Mutating an antibody Fv against a Pseudomonas DUF3144 domain-containing protein

Target, a DUF3144 domain-containing protein from Pseudomonas: MQTTDTALNSNTANAAALSQRLEAINEHVKASSASPAFKDATLKAGLAYAIFLTELEEGGTAHSEEQIQHLLERTEQHCHLYETEFTNLVKGSSEDE

Starting Fv, numbered sequentially along each chain: VH: EVKLLESGGGLVQPGGSLKLSCAASGFSIRIKSLNWVRQAPGKGLEWIGEILTIVDHTNYTPSLKDKFIISRDNAKNTLYLQMIKVRSEDTALYYCVRLPGRYGNSASWGQGTLVTVSA VL: QAVVTQESALTTSPGETVTLTCRSSTGAVTDGNYANWVQEKPDHLFTGLIGGTSNRIPGVPARFSGSLIGDKAALTITGAQTEDEAIYFCALRFSDVWVFGGGTKLTVL

Co-folded model of the target and the binder:
Amino acid sequence: MQTTDTALNSNTANAAALSQRLEAINEHVKASSASPAFKDATLKAGLAYAIFLTELEEGGTAHSEEQIQHLLERTEQHCHLYETEFTNLVKGSSEDE
Amino acid sequence: EVKLLESGGGLVQPGGSLKLSCAASGFSIRIKSLNWVRQAPGKGLEWIGEILTIVDHTNYTPSLKDKFIISRDNAKNTLYLQMIKVRSEDTALYYCVRLPGRYGNSASWGQGTLVTVSA
Amino acid sequence: QAVVTQESALTTSPGETVTLTCRSSTGAVTDGNYANWVQEKPDHLFTGLIGGTSNRIPGVPARFSGSLIGDKAALTITGAQTEDEAIYFCALRFSDVWVFGGGTKLTVL
Repeated sequence: MQTTDTALNSNTANAAALSQRLEAINEHVKASSASPAFKDATLKAGLAYAIFLTELEEGGTAHSEEQIQHLLERTEQHCHLYETEFTNLVKGSSEDE
Repeated sequence: EVKLLESGGGLVQPGGSLKLSCAASGFSIRIKSLNWVRQAPGKGLEWIGEILTIVDHTNYTPSLKDKFIISRDNAKNTLYLQMIKVRSEDTALYYCVRLPGRYGNSASWGQGTLVTVSA
Repeated sequence: QAVVTQESALTTSPGETVTLTCRSSTGAVTDGNYANWVQEKPDHLFTGLIGGTSNRIPGVPARFSGSLIGDKAALTITGAQTEDEAIYFCALRFSDVWVFGGGTKLTVL
């Protein structure tokens, strides 16, 4: 009972935070000087994760709790990778804006 | 309390453009799929399109895709419908709507905003 | 594009059970079409009743139920009331689009 409520609250908190990060990444990628291939790949991956987060928010998905955790982790990894690697690659130029 | 409130309707000449707004309250439009639907006088309902609010991804009824642009501002909790080169057949009540998917049970309809296209 | 077809009009009486149907031109309606049922009352007051084939929207009276019957989505009103006189629309999902039916005018005499 206590553990189940904590897991549900954690998934909801993760989804809300991840949705804000995905939104920011999508806007940044669209505005960036990155290659068309990099933009396309990043936006396609972001869309797949956004669909997952939306299904989860709308009352469920066919995924098990374990699959939900894996997809949340992969979504976070996508966000983290972009936030770290893209910033490192263009840090001197992008931050002047 | 969940509410959707459309605005921006009015009289517009053929060939003109108009941008409708839908203010959401009582829930966040983040992490949602939201829709525009219209009803012409004496007619049934026509789905215009949807937006996946996280990433600004849109789908439209194919015959309407060049006539409308759906957008949103998540910070303002607001959905938009840009109407392009309107024609007399675009006269209708315009609604923003939540339509639940396979597993969802959250549905909401606004009161609509009237667009009248008249020469 | 798919065409979604509903009865144009049905008449029932208070206390009777009535079933409205929603047919797809592309084949049998399944759970994958996410059937939605929406009630229109004067003046253009829309209320969602059912989503995802059978999921009653919170606050909707229990007399409203959704199901699949044969090849169609169905809305059943068990024990119709005079206040149920309205126009009822269904909507079906086909891949990345929604299509509304033409609506059924339900008269309760």

All structures and binding outcomes here were computed, not measured.

1. The first mutant, VH D56I, replaced a CDR-H2 aspartate that only grazed target Lys30. Predicted affinity fell sharply relative to the starting design, which remained the baseline. The mutant could not be placed reliably on the target, and so faint an original contact does not explain the loss.

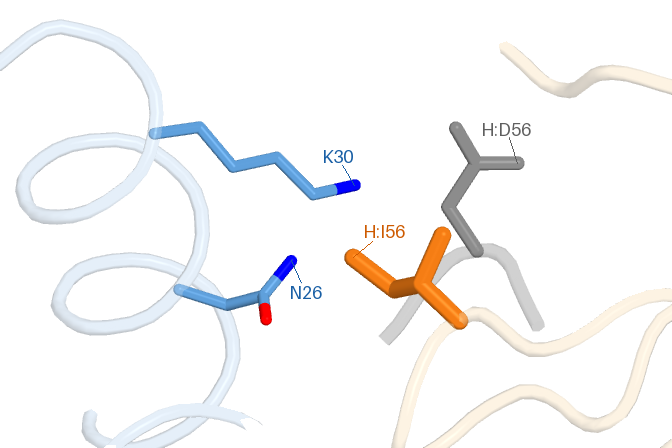
VH D56I laid onto the baseline pose, with the old side chain gray, the new one orange, and target Asn26 and Lys30 blue. These views use one predicted model apiece and draw its polar contacts as dashes; the discussion ignores those that don't recur across predictions.

2. VH I54V and V55I changed neighbors in CDR-H2. Ile54 had rested against target Ser19, Leu22, Ala50 and Leu53, while Val55 touched target Ala50 and Asn26, making a backbone hydrogen bond to the latter. Predicted binding was stronger, and both mutations entered the baseline. VH Val54 gave up target Leu53, while VH Ile55 kept its predecessor's contacts and added target Leu22 and Leu47. Shifting bulk along the loop probably suited this nonpolar helical surface, although neither mutation was tested alone.

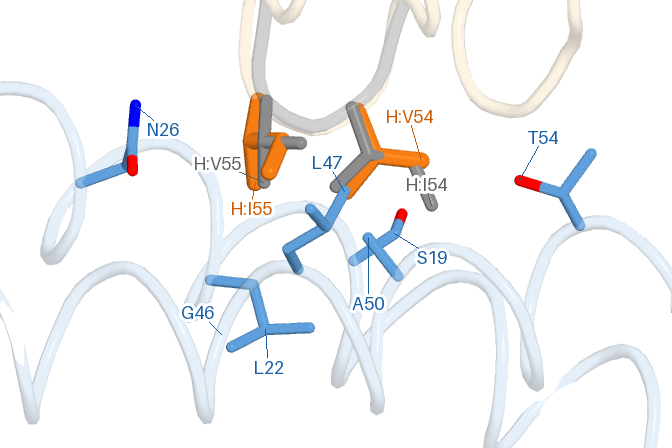
VH I54V and V55I with target Ser19, Leu22, Asn26, Leu47 and Ala50.

3. VH D56S and Y103R altered the aspartate near target Lys30 and a CDR-H3 tyrosine lying against the target's Gly60, Thr61 and Ala62 loop. The pair was predicted to be neutral and was not kept. VH Ser56 still brushed target Lys30, VH Arg103 retained target Gly60 and Ala62, and VH Lys32 picked up target Glu58. Arginine's long side chain may have partly substituted for the ring.

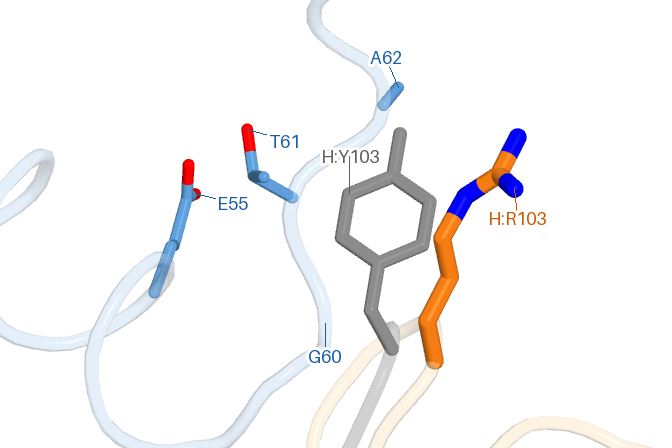
VH Y103R with target Glu55, Gly60, Thr61 and Ala62.

4. VH Y103D put a short acid in place of the tyrosine covering that target loop. It was predicted to be strongly deleterious. VH Asp103 reached only target Gly60, and new contacts from VH Lys32 and Ser33 to target Glu58 did not compensate. Lost coverage of the loop was a likely cause, perhaps compounded by placing a negative charge near target glutamates.

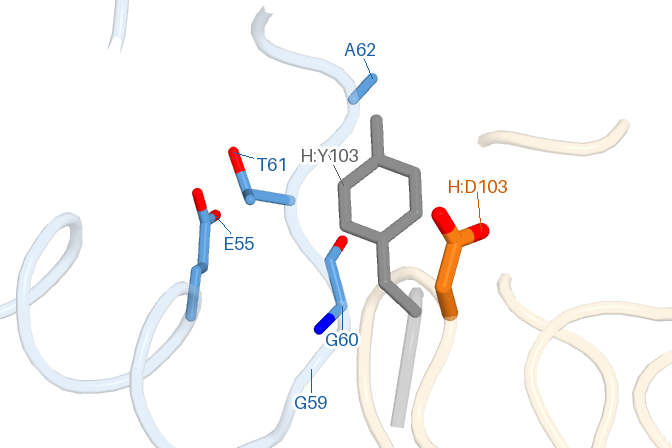
VH Y103D beside target Glu55 and Gly59 through Ala62.

5. VH I31E was combined with Y103W. Ile31, in CDR-H1, had contacted target Ala15, Ser19, Leu53 and Glu57, while Tyr103 lay on the target loop. Predicted affinity decreased greatly. The Fv adopted a different pose, with VH Glu31 skimming target Glu83 and Thr87 and VH Trp103 against target Leu81. Repulsion between the new glutamate and target Glu57 may have disfavored the original site, but tryptophan's bulk could also have contributed.

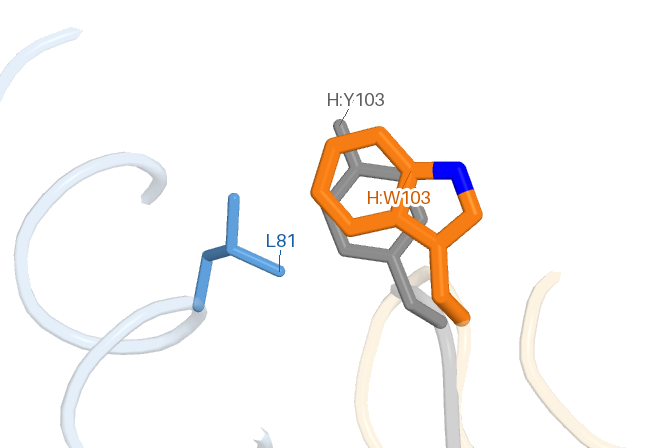
VH Y103W near target Leu81, with the baseline Fv laid onto the mutant's pose.

6. VH R30H and K32R changed CDR-H1 residues that formed salt bridges with target Glu23 and Glu57, respectively. Predicted binding was much weaker. VH His30 touched target Ser19 and Gln20 but offered Glu23 a hydrogen bond in place of the bridge, whereas VH Arg32 kept its bridge. Target Glu58 gained contacts, but VH Ile31 lost target Leu53 and VH Val54 lost target Leu22. Histidine is mostly uncharged at neutral pH, so the missing charge pair was a plausible, though unisolated, cause.

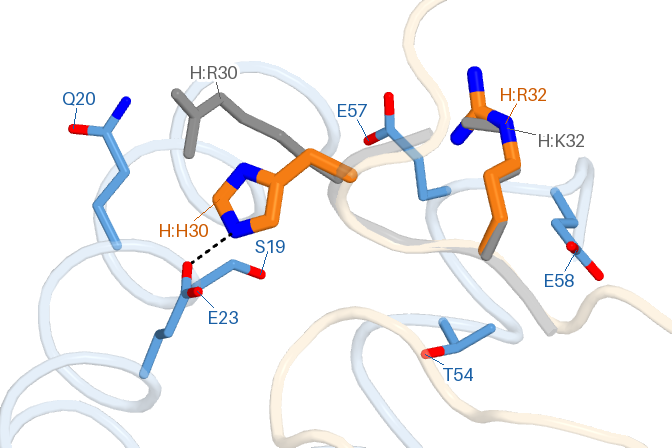
VH R30H and K32R with target Ser19, Gln20, Glu23, Glu57 and Glu58.

7. VH D56F and G104D replaced residues in marginal contact with target Lys30 and Glu58, respectively. Predicted affinity fell steeply, and no dependable pose emerged. A large hydrophobic residue at VH position 56 may again have been unsuitable, or the added aspartate may have repelled target Glu58.

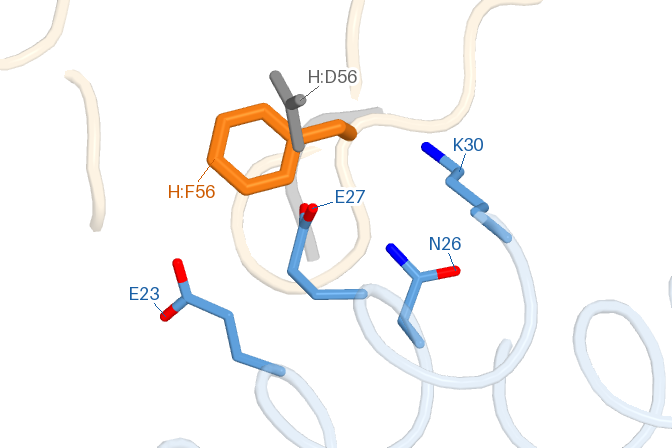
VH D56F with target Glu23, Asn26, Glu27 and Lys30.

8. VH Y103L and G104F changed the tyrosine on the target loop and the glycine beside target Glu58. Together they were predicted to be highly deleterious. VH Phe104 lay against target Glu58, while VH Leu103 touched target Gly59 and Gly60 but missed Thr61 and Ala62. Reduced loop coverage may have mattered, as may the loss of glycine's backbone freedom.

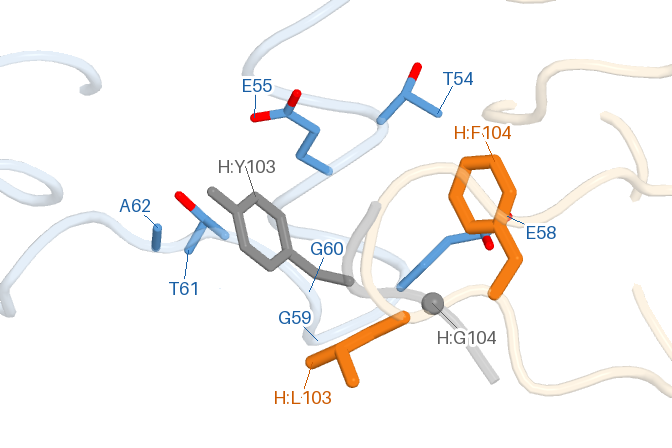
VH Y103L and G104F alongside target Glu58 through Ala62.

9. VH H57Y exchanged a CDR-H2 histidine that leaned on target Leu47. Predicted affinity rose, and this mutant became the baseline. VH Tyr57 spanned target Leu43 and Leu47, VH Ile55 also reached target Leu43, and VH Asp56 formed a salt bridge with target Lys30. The larger ring probably covered the leucine patch more fully and helped seat the whole loop.

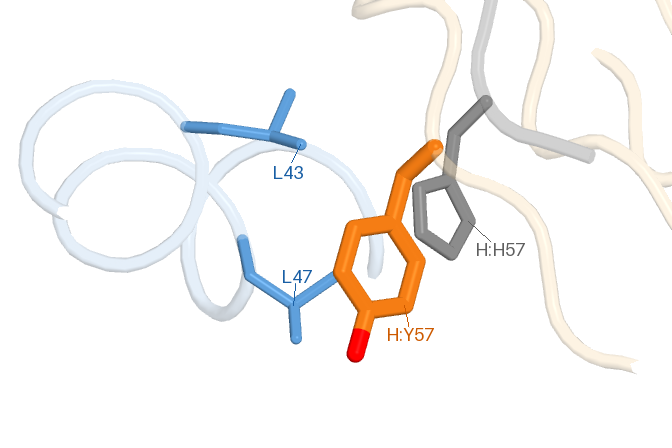
VH H57Y with target Leu43 and Leu47.

10. VH I31L and Y57I came next. In the current baseline, Ile31 touched target Ser19, Leu53, Thr54 and Glu57, and Tyr57 covered target Leu43 and Leu47. Predicted binding was far weaker, and the complex was too uncertain to assign contacts. Both replacements were nonpolar, suggesting that shape mattered beyond hydrophobicity at one or both sites.

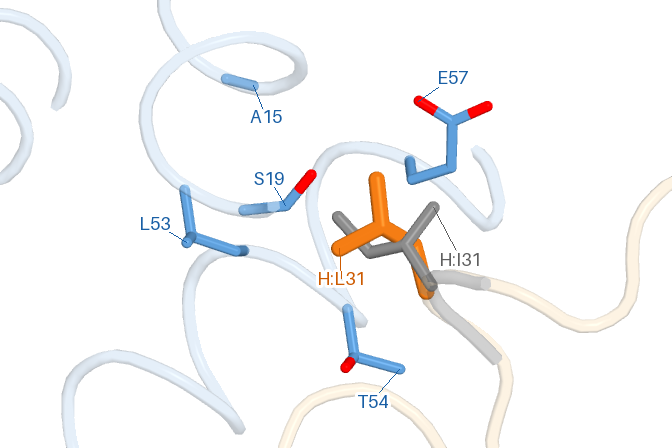
VH I31L with target Ala15, Ser19, Leu53, Thr54 and Glu57.

11. VH L52N replaced a CDR-H2 leucine in light contact with target Leu47, Ile51 and Thr54. Predicted affinity decreased markedly. VH Asn52 made similarly faint contacts with target Ala50, Ile51 and Thr54, so contacts alone explained little. A polar amide may have been costly to shield from water in these largely nonpolar surroundings.

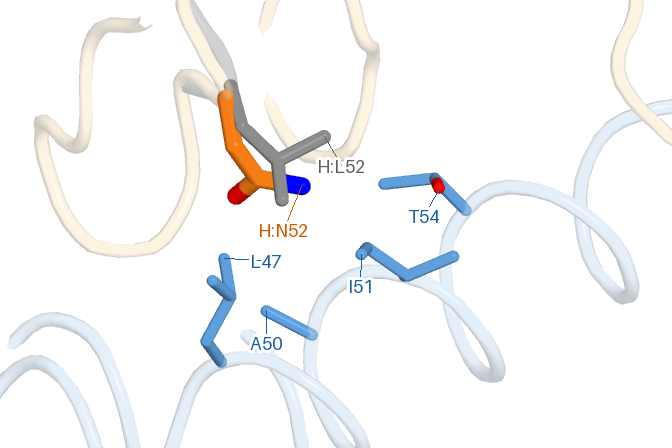
VH L52N with target Leu47, Ala50, Ile51 and Thr54.

12. VH L52S and Y103F shortened that same lightly engaged leucine and removed the hydroxyl from the tyrosine on the target loop. The combination was predicted to be severely deleterious and gave no trustworthy pose. Another polar residue at VH position 52 was a reasonable suspect, though a role for the hydroxyl could not be excluded.

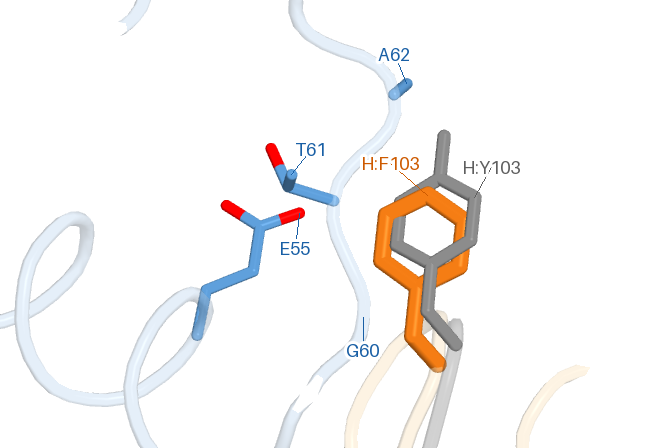
VH Y103F with target Glu55, Gly60, Thr61 and Ala62.

13. VH R30K and Y103I altered the arginine paired with target Glu23 and the tyrosine spanning target Gly60 through Ala62. Predicted affinity fell by a wide margin. VH Lys30 merely brushed target Gln20 and Glu23, and VH Ile103 no longer reached target Ala62. Shorter reach at either position could have been responsible, and keeping the positive charge did not preserve the salt bridge.

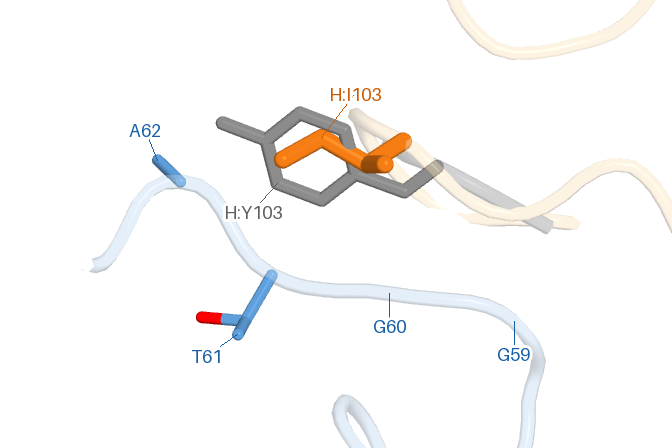
VH Y103I beside target Gly59 through Ala62.

14. VH I31A and D56G trimmed two side chains. Ile31 had touched target Ser19, Leu53, Thr54 and Glu57, while Asp56 bridged to target Lys30 but sat close to the like-charged target Glu27. Predicted affinity increased, and both mutations joined the baseline. VH Ala31 retained only target Glu57, against which VH Lys32 now also packed, and VH Gly56 had no persistent target contact. Relief of repulsion or crowding may have outweighed the lost contacts, but neither mutation could be credited alone.

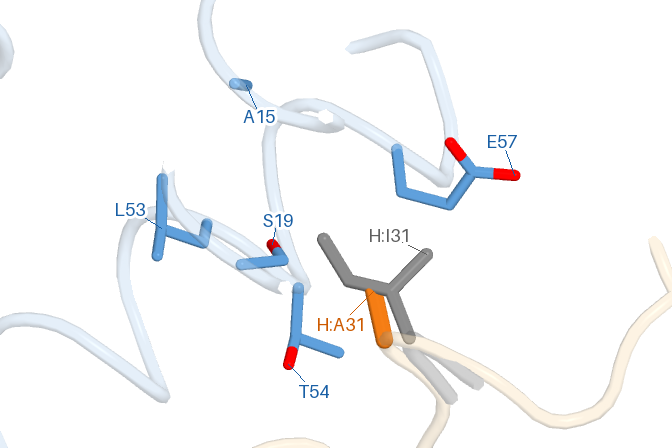
VH I31A with target Ala15, Ser19, Leu53, Thr54 and Glu57.

15. VH A31F and I55M replaced the alanine against target Glu57 and the isoleucine nestled among target Leu22, Asn26, Leu43, Leu47 and Ala50. Predicted binding became much weaker, with no reliable placement of the Fv. Phenylalanine may have been too bulky, or flexible methionine a poorer fit than branched isoleucine.

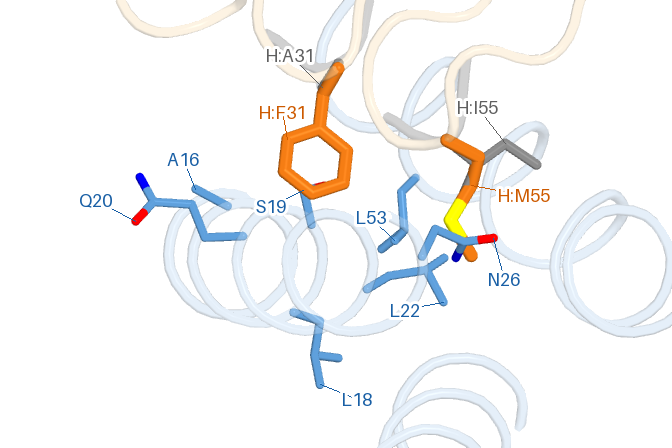
VH A31F and I55M laid onto the baseline pose, with target Ser19, Leu22, Asn26 and Leu53.

The best design was mutant 14, carrying VH I31A, I54V, V55I, D56G and H57Y with VL unchanged. Its interface was modelled with confidence, and its predicted binding was far stronger than the starting design's.

Final Fv: VH: EVKLLESGGGLVQPGGSLKLSCAASGFSIRAKSLNWVRQAPGKGLEWIGEILTVIGYTNYTPSLKDKFIISRDNAKNTLYLQMIKVRSEDTALYYCVRLPGRYGNSASWGQGTLVTVSA VL: QAVVTQESALTTSPGETVTLTCRSSTGAVTDGNYANWVQEKPDHLFTGLIGGTSNRIPGVPARFSGSLIGDKAALTITGAQTEDEAIYFCALRFSDVWVFGGGTKLTVL

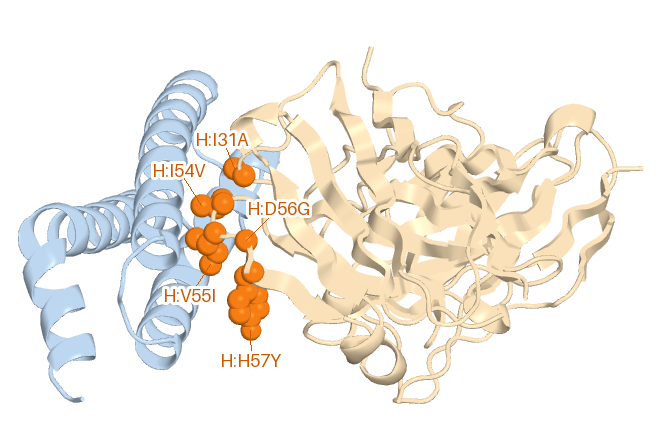
The whole final complex, with the target pale blue, the Fv pale orange and side chains that differ from the start as orange spheres.

The predictions favored an interface carried by VH. In CDR-H2, branched Val54 and Ile55 and aromatic Tyr57 covered the helical patch around target Leu22, Leu43, Leu47 and Ala50, with nonpolar VH Leu52 alongside. Positive side chains met the target's acids: VH Arg30 paired with Glu23, VH Lys32 with Glu57 and VH framework Arg72 with Glu27, while VH Asn74 hydrogen-bonded to target Glu23. VH position 103 appeared to need enough reach to span target Gly60 to Ala62, as tyrosine did, and small residues were favored jointly at VH 31 and 56.

The predictions argued against a polar residue at VH 52, a bulky hydrophobic one at VH 56 and a short acid at VH 103. Less certainly, because the evidence came from paired mutations, they also disfavored replacing VH Arg30 or Gly104, or putting an acid or a large ring at VH 31.